The target is a MarR-family transcriptional regulator from Actinomycetes: MAESAQPGDSPGFLPNQAVLALNGAQDRALAPLGVTGAQWTVIYLLHEERARTVNDLARALGTDSGATSRLVGRLVDKGLVVRDGEPGATRRTPLALSAEARQRYPRMRATVAATLAGLTEGIPARSLVQLGDTLKTIIDNAGRPSTAAGEQETRP

The starting design is a 65-residue minibinder: MSEEERKKAILLMLDMMESAVESAIEMLKEQAKNSSDPKEKKAIEKQIKHYEGLLKVIQELKKSV

The predicted pose of the binder on its target:
Amino acid sequence: MAESAQPGDSPGFLPNQAVLALNGAQDRALAPLGVTGAQWTVIYLLHEERARTVNDLARALGTDSGATSRLVGRLVDKGLVVRDGEPGATRRTPLALSAEARQRYPRMRATVAATLAGLTEGIPARSLVQLGDTLKTIIDNAGRPSTAAGEQETRP
Amino acid sequence: MSEEERKKAILLMLDMMESAVESAIEMLKEQAKNSSDPKEKKAIEKQIKHYEGLLKVIQELKKSV
Repeated sequence: MAESAQPGDSPGFLPNQAVLALNGAQDRALAPLGVTGAQWTVIYLLHEERARTVNDLARALGTDSGATSRLVGRLVDKGLVVRDGEPGATRRTPLALSAEARQRYPRMRATVAATLAGLTEGIPARSLVQLGDTLKTIIDNAGRPSTAAGEQETRP
Repeated sequence: MSEEERKKAILLMLDMMESAVESAIEMLKEQAKNSSDPKEKKAIEKQIKHYEGLLKVIQELKKSV
């Protein structure tokens, strides 16, 4: 099965098209700050100390180490990530944000928030809460039988 | 991508959104405290309410993943 899902084949909680649209909006909003959405995700993880190496990032991102290494390499080339070790780094070489990246981080984070507010402009807060509750109910119904342990299973 | 990997990616995205929205609320609250213009205060408070609604949605979504 391909790593990317085709449009309209998401049966679950959040449609793939909505995710693609959110990622696209984030990419456009972050571009003046010099990063893609994927690069922002790496910066977030390093800033929050939720990852320190390529291997850590790959685990957090749910992607393979090769793709993650290339993403990190582009951030190193941009001067936003530094390696603490020899060139030709292993996937276990410690990574850190540069001083420039640390200085830019609050603006990147504010941009993420502003993008979400823009995408939801005109939607009352109550409607957003109701959407969340509705989606949660659908997922609960689809993923978990009720507390009826031992009931006869109905199958088509 | 495996279903486990997909769930992790969704949770990570929601974490980043939550962090950003929380920070925006804190900054706006500080701006409101420091403002002496009633019209500006009112506009800031409206922004805070919108972000608080977004935060609620994000937090509910995180519980469902």

The site is mostly helical. The binder's first helix lies across target residues including Trp40, Tyr44, Arg50 and Arg109, while its second follows the target from about Ala113 to Lys136. All structures and outcomes here are computed, and none is measured. Each step mutates the best design so far, called the template.

## Step 1: Lys8Phe, Leu12Val, Asp15Gly, Leu61Met

Lys8 grazes the target's Arg59, Leu12 rests on its Thr41, Tyr44 and Leu45, Asp15 forms a salt bridge with its Arg50, and Leu61 meets its Leu135. What happens when all four change?

Prediction: The variant is far inferior by the score, with no reliable binding pose. Trimming Leu12 and removing the salt bridge could both hurt, but their effects cannot be separated.

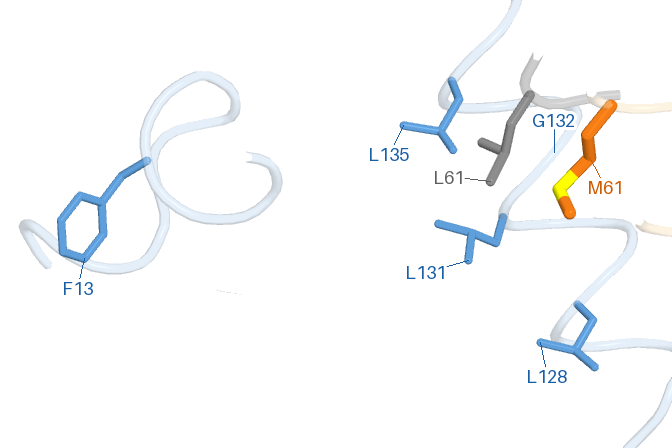
Leu61Met near target Leu128, Leu131 and Leu135, with the old side chain gray, the new one orange and target residues blue. In every panel, a dashed line is a polar contact in that particular model; the text counts only contacts that most of the models share.

## Step 2: Leu54Gly

Leu54, on the second helix, sits against the target's Leu116, Thr120 and Leu128. How does glycine compare?

Prediction: By the score it is far inferior, and the model cannot place the binder confidently. Glycine probably leaves this hydrophobic patch uncovered and loosens the helix.

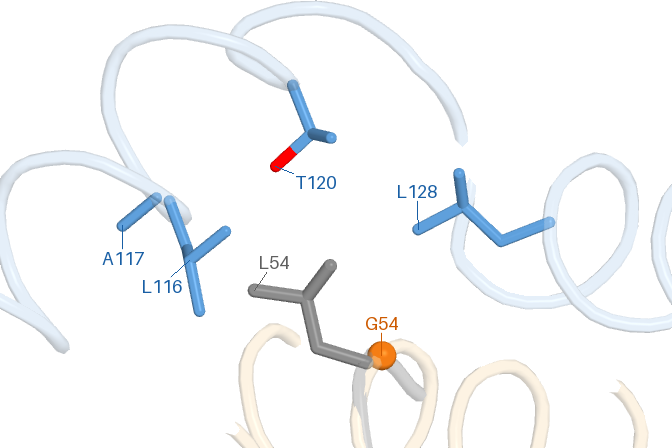
Leu54Gly, overlaid on the template's pose, with target Leu116, Thr120 and Leu128.

## Step 3: Leu54Tyr

What if the same leucine, between the target's Leu116, Thr120 and Leu128, becomes tyrosine?

Prediction: This too is far inferior by the score, with no dependable pose. A rigid ring tipped with a hydroxyl may fit poorly where a compact, nonpolar side chain sits well.

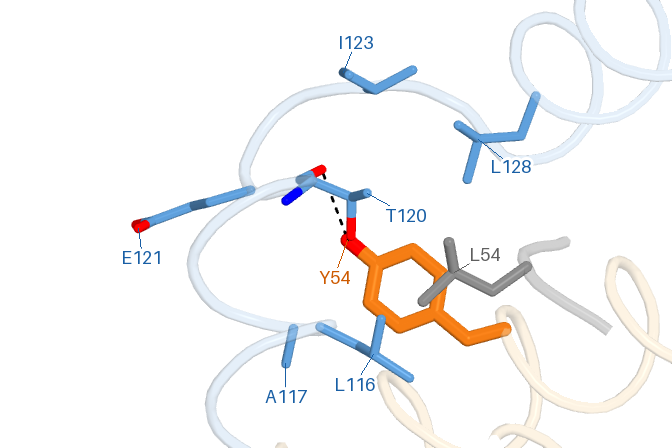
Leu54Tyr with target Leu116, Thr120 and Leu128.

## Step 4: Glu60Asp

Glu60 lies close to a like charge, the target's Asp133. What does a shorter acid do?

Prediction: The design loses its well-defined pose and is far inferior by the score. Aspartate keeps the charge and suits helices less, but the contacts do not explain so large a drop.

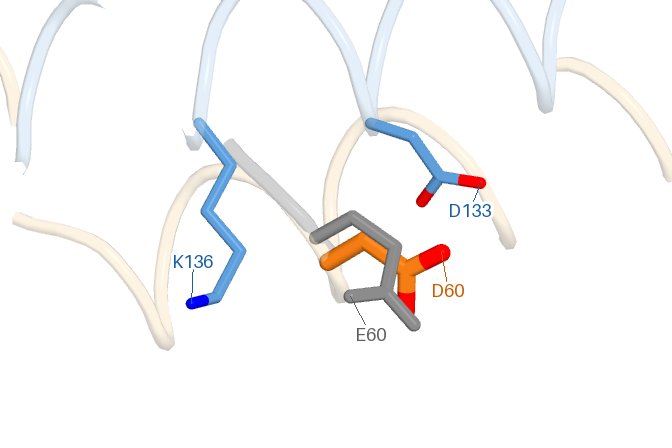
Glu60Asp with target Asp133 and Lys136.

## Step 5: Gly53Arg, Val57Leu

Gly53 brushes the target's Ala125 and Val129, and Val57 leans on its Leu128. How do larger residues fare?

Prediction: The pair is far inferior by the score, and its placement is uncertain. Either mutation could crowd the closely approaching helices.

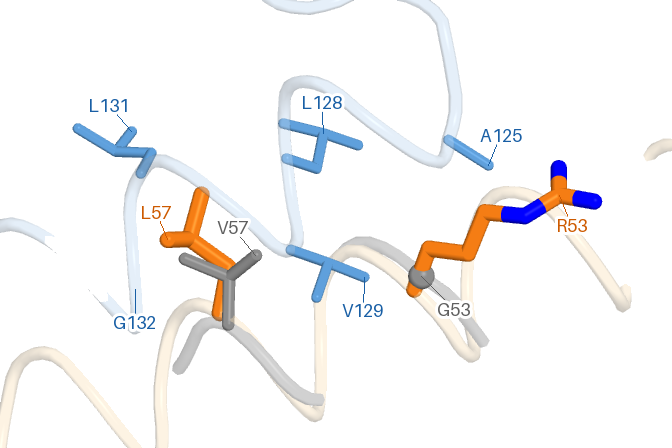
Val57Leu and Gly53Arg with target Ala125, Leu128 and Val129.

## Step 6: Asp15Gln

Asp15 pairs with the target's Arg50 through a salt bridge. What follows from a neutral amide here?

Prediction: The variant is superior by the score and becomes the template. Gln15 holds Arg50 with a hydrogen bond, so a charge appears unnecessary. Glutamine's greater liking for helices may help in this setting.

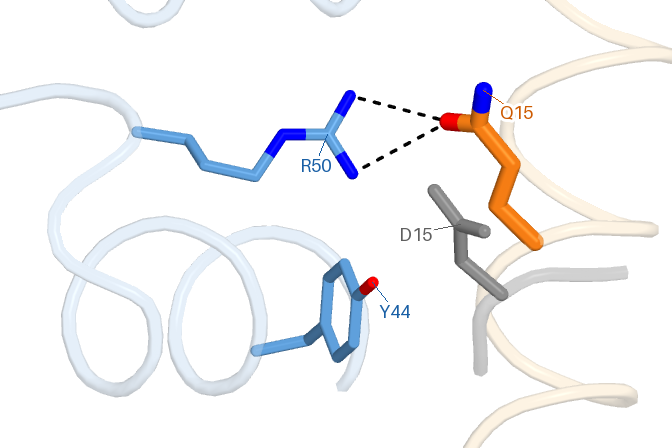
Asp15Gln with target Tyr44 and Arg50.

## Step 7: Ser19Phe, Lys56Gln

Ser19 just reaches the target's Tyr44 and Arg109. In this template, Lys56 lies against the target's Gly132 and forms a salt bridge with its Asp133. What do a ring and an amide bring?

Prediction: No convincing pose emerges, and the result is far inferior by the score. Bulk beside Arg109, the loss of the charge pair, or both could be responsible.

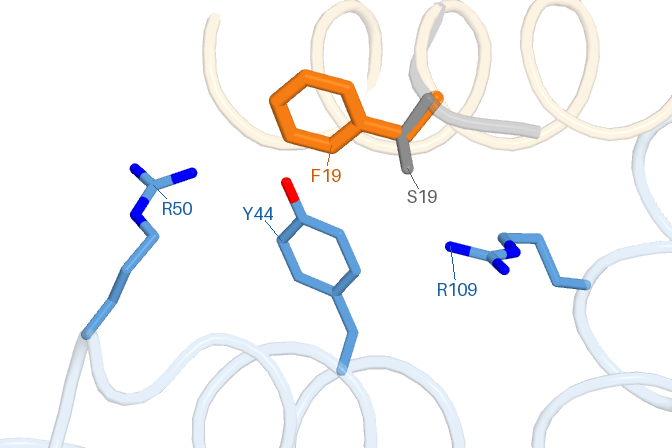
Ser19Phe, overlaid on the template's pose, with target Tyr44, Arg50 and Arg109.

## Step 8: Ala20Arg, Leu54Met

Ala20 nestles among the target's Arg109, Val112 and Ala113, while Leu54 covers its Leu116, Thr120 and Leu128. How do two long side chains compare?

Prediction: They are far inferior by the score and leave the pose unresolved. Arginine would bring bulk and a like charge next to Arg109, though methionine may share the blame.

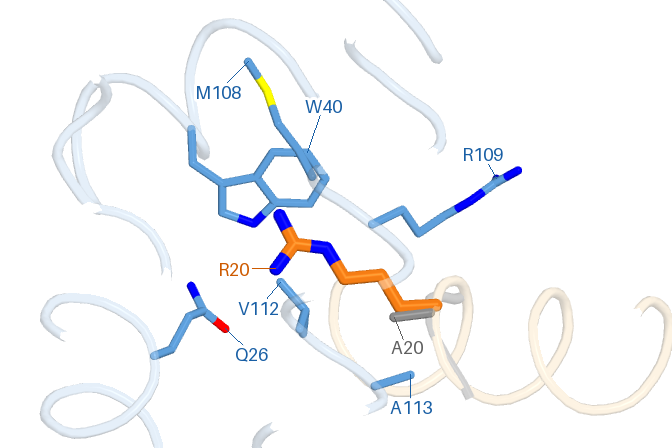
Ala20Arg, overlaid on the template's pose, with target Arg109, Val112 and Ala113.

## Step 9: Leu14Arg

Leu14 makes a hydrophobic contact with the target's Val19. What happens with a charged residue there?

Prediction: The mutant is far inferior by the score and cannot be docked with confidence. Arginine likely puts a charge where the surface favors nonpolar cover.

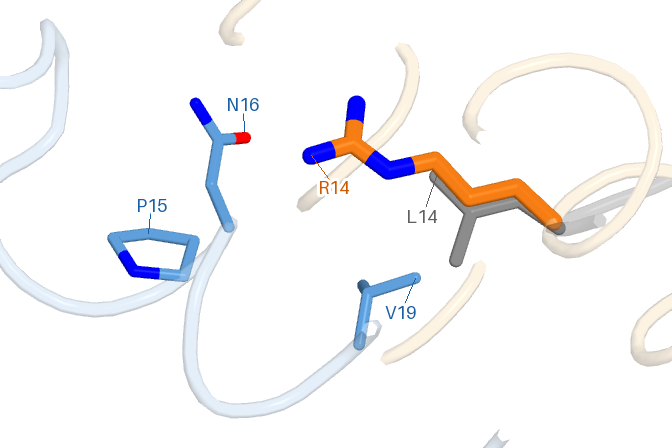
Leu14Arg, overlaid on the template's pose, with target Pro15, Asn16 and Val19.

## Step 10: Ala9Lys, Met17Tyr

Ala9 has no consistent partner on the target, and Met17 lies on the target's Leu22 and Leu116. What do lysine and tyrosine change?

Prediction: Together they are superior by the score, and both enter the template. Tyr17 settles on the target's Val112 and Leu116, while Lys9 skims its Ala60 and Leu61.

The pose also shifts. The binder's His50 trades its hydrogen bonds with target Thr120 for one to the backbone of Ala117. Leu54 gains target Ala117, Val57 gains target Ala125, and Ala20 loses target Val112. The broad ring may seat the binder better, though this step does not isolate it.

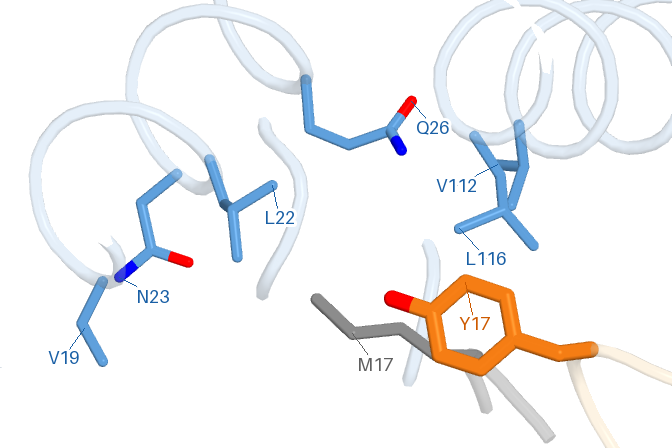
Met17Tyr with target Leu22, Val112 and Leu116.

## Step 11: His50Tyr, Leu61Lys

His50 rests on the target's Ala117 and bonds to its backbone. Leu61 now contacts the target's Val129 and Gly132, with a backbone hydrogen bond to its Lys136. What if both are replaced?

Prediction: By the score the variant is far inferior, with no trustworthy pose. Tyrosine may not reproduce histidine's bond, and lysine adds positive charge near Lys136.

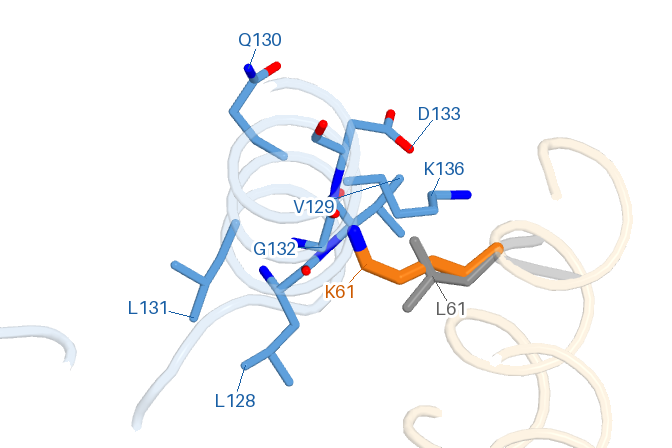
Leu61Lys, overlaid on the template's pose, with target Val129, Gly132 and Lys136.

## Step 12: Tyr17Leu

Tyr17 spans the target's Val112 and Leu116. How does leucine do in its place?

Prediction: Leucine is far inferior by the score. It only grazes those two residues, and Ala20's renewed contact with target Val112 does not compensate. Reach seems to matter, since both methionine and tyrosine extend farther and make firmer contact with Leu116.

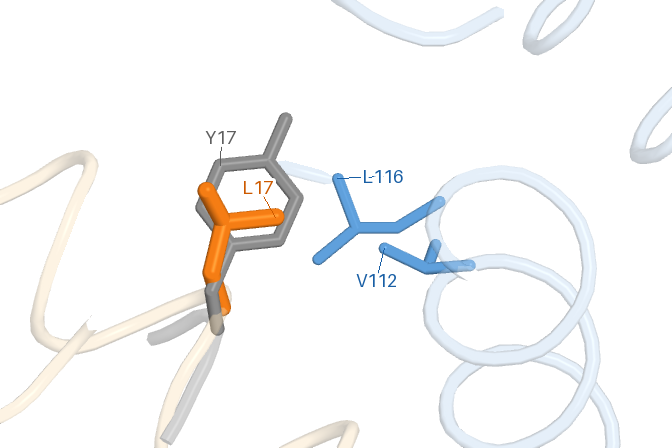
Tyr17Leu with target Val112 and Leu116.

## Step 13: Arg6Lys, Leu12Tyr, Ala24Leu, Leu61Val

Arg6 lightly meets the target's Ile139, Asp140 and Gly143, and Ala24 its Ala113. Leu12 sits on the target's Leu45 and Ala60, and Leu61 on its Val129 and Gly132. How does this combination fare?

Prediction: It yields no settled pose and is far inferior by the score. Added bulk at 12 or 24 is a plausible cause, but no single mutation can be blamed.

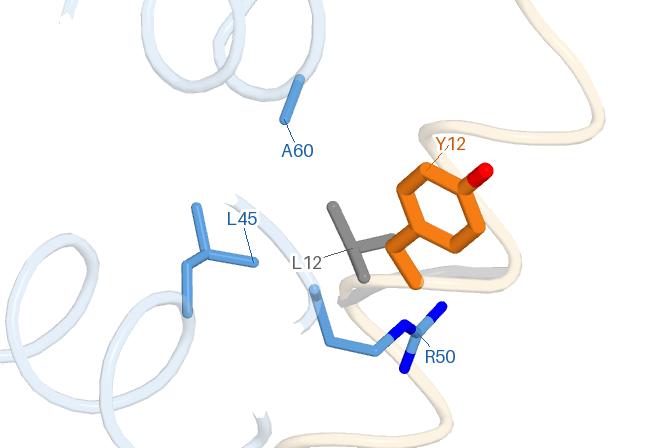
Leu12Tyr, overlaid on the template's pose, with target Leu45, Arg50 and Ala60.

## Step 14: Ser19Val, Leu61Pro

Ser19 sits at the edge of the target's Tyr44 and Arg109, while Leu61 contacts its Val129 and Gly132 and bonds through the backbone to its Lys136. What do valine and proline do?

Prediction: The outcome is far inferior by the score. Val19 and Leu12 gain packing on target Tyr44, but Pro61 has no lasting contact, Val57 loses target Ala125, and Leu12 loses target Ala60. Proline probably distorts the end of the helix, although valine is not cleared.

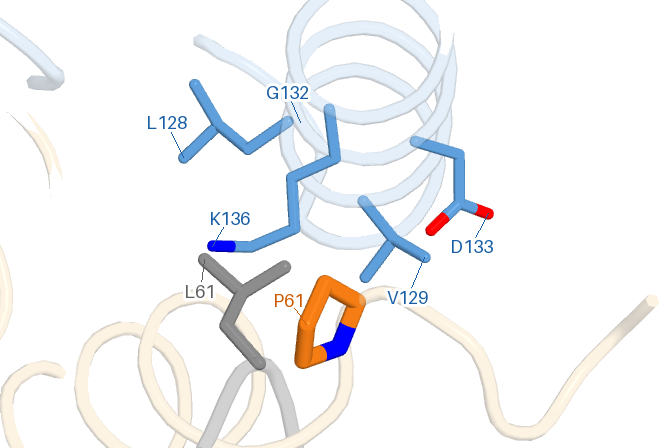
Leu61Pro with target Val129, Gly132 and Lys136.

## Step 15: Tyr51Asn

Tyr51 lies over the target's Ala113 and Ala117. What does a small polar residue do here?

Prediction: The two designs are about level by the score, so the template keeps tyrosine. Asn51 hardly reaches Ala117. His50 regains packing and a hydrogen bond with target Thr120, while Ser64 loses a bond to target Asp133. The ring seems dispensable, perhaps because His50 compensates.

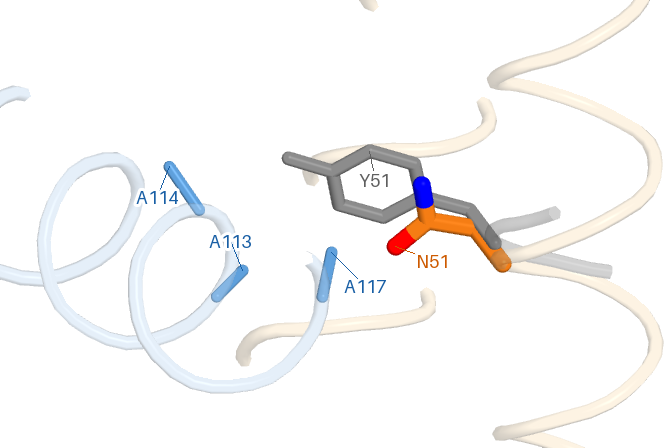
Tyr51Asn with target Ala113, Ala114 and Ala117.

## Step 16: Arg6Ser, Leu12Ala, Val21Ile, Ser23Val

Arg6 is in light contact around the target's Ile139, as is Val21 with its Ala113 and Leu116. Leu12 covers the target's Leu45 and Ala60, and Ser23 hydrogen-bonds to its Arg109. What comes of changing them together?

Prediction: The design is far inferior by the score, its pose undetermined. Every variant that replaces Leu12 has fared badly, which suggests it matters, though each carries other mutations.

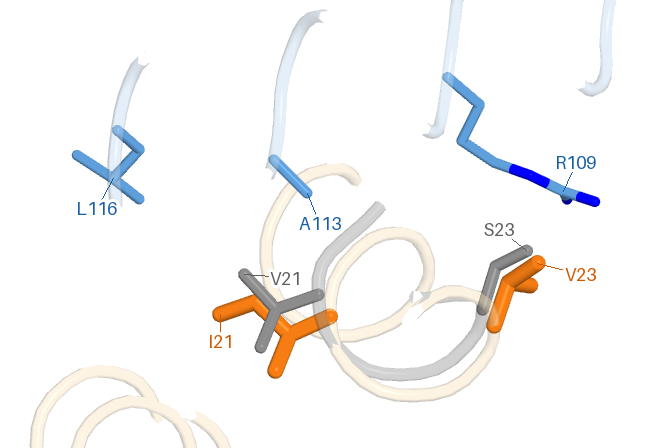
Ser23Val and Val21Ile, overlaid on the template's pose, with target Arg109, Ala113 and Leu116.

## Step 17: Ile10Met, Gln15Glu, Ala24Ser, Leu54Phe

Ile10 brushes the target's Lys136, and Ala24 its Ala113. Gln15 hydrogen-bonds to the target's Arg50, and Leu54 rests on its Leu116, Ala117 and Thr120. How does this set compare?

Prediction: It is inferior by the score. Glu15 forms a salt bridge with Arg50, Met10 has no regular contact, and Ser24 skims target Ala110 and Ala113. Phe54 keeps Leu116 and Thr120 but swaps Ala117 for target Leu128. A ring can evidently fit here, perhaps less well than leucine, but the contacts single out no cause.

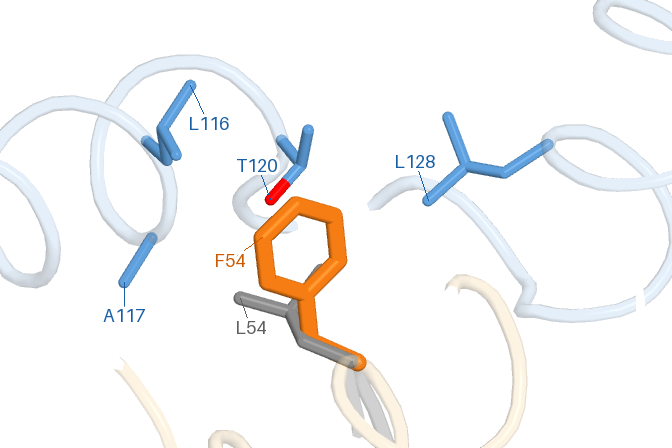
Leu54Phe with target Leu116, Ala117, Thr120 and Leu128.

## Step 18: Gln15Asp, Ser19Asp, Ser23Ala, Leu61Ala

Gln15 bonds to the target's Arg50 and Ser23 to its Arg109, with Ser19 just touching its Tyr44 and Arg109. Leu61 meets the target's Val129, Gly132 and, through the backbone, Lys136. What do two aspartates and two alanines do?

Prediction: The variant is superior by the score, and all four mutations are kept. Asp15 restores the salt bridge to Arg50, and Asp19 makes one with Arg109 despite lying near the target's Glu48. Ala23 still rests on Arg109 without the hydrogen bond, and Ala61 retains only the backbone bond. His50 recovers its packing and bond with target Thr120, while Ser64 loses its bond to target Asp133.

The new charge pair at 19 is a plausible contributor, but it is not tested alone. Since glutamine beat aspartate at 15 in step 6, that reversal may depend on context or be outweighed by the other mutations.

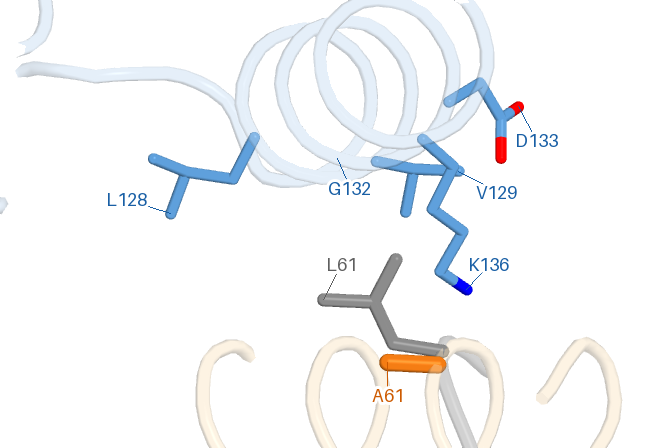
Leu61Ala with target Val129, Gly132 and Lys136.

## The resulting design

The best design overall comes from step 18: MSEEERKKKILLMLDMYEDAVEAAIEMLKEQAKNSSDPKEKKAIEKQIKHYEGLLKVIQEAKKSV

It carries Ala9Lys, Met17Tyr, Ser19Asp, Ser23Ala and Leu61Ala, with position 15 back at aspartate. It is far superior to the start by the score, and its interface is predicted with confidence.

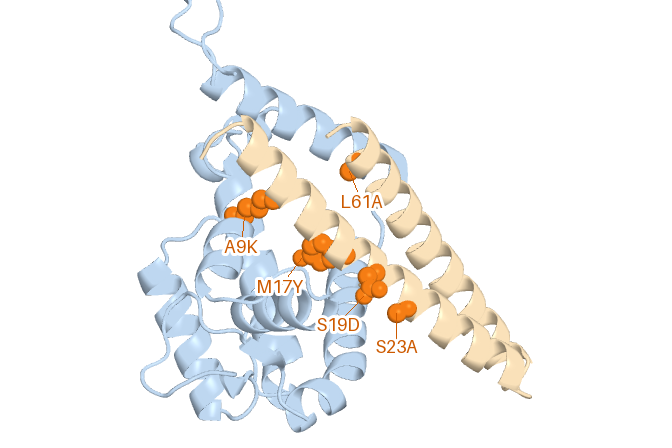
The whole final complex, with the target pale blue, the binder pale orange and side chains that differ from the start as orange spheres.

## What this target wants

The predictions favor hydrophobic packing from both helices. The clearest cases are a far-reaching side chain, best seen with tyrosine, at binder position 17 over the target's Val112 and Leu116, and leucine at 54 against its Leu116, Ala117 and Thr120. They also favor keeping Leu14 and, on evidence from combined mutations only, Leu12, a small Ala20, His50 and Val57.

Around this core, the predictions favor partners for the target's arginines: an amide or acid at 15 for Arg50, and probably aspartate at 19 for Arg109. Position 51 tolerates losing its ring, and alanines at 23 and 61 are compatible with the best design.

The changes to avoid on this computed evidence are glycine or tyrosine at 54, leucine at 17, arginine at 14 and aspartate at 60. Proline at 61 and extra bulk at 20 or 53 also look risky, though none is tested alone.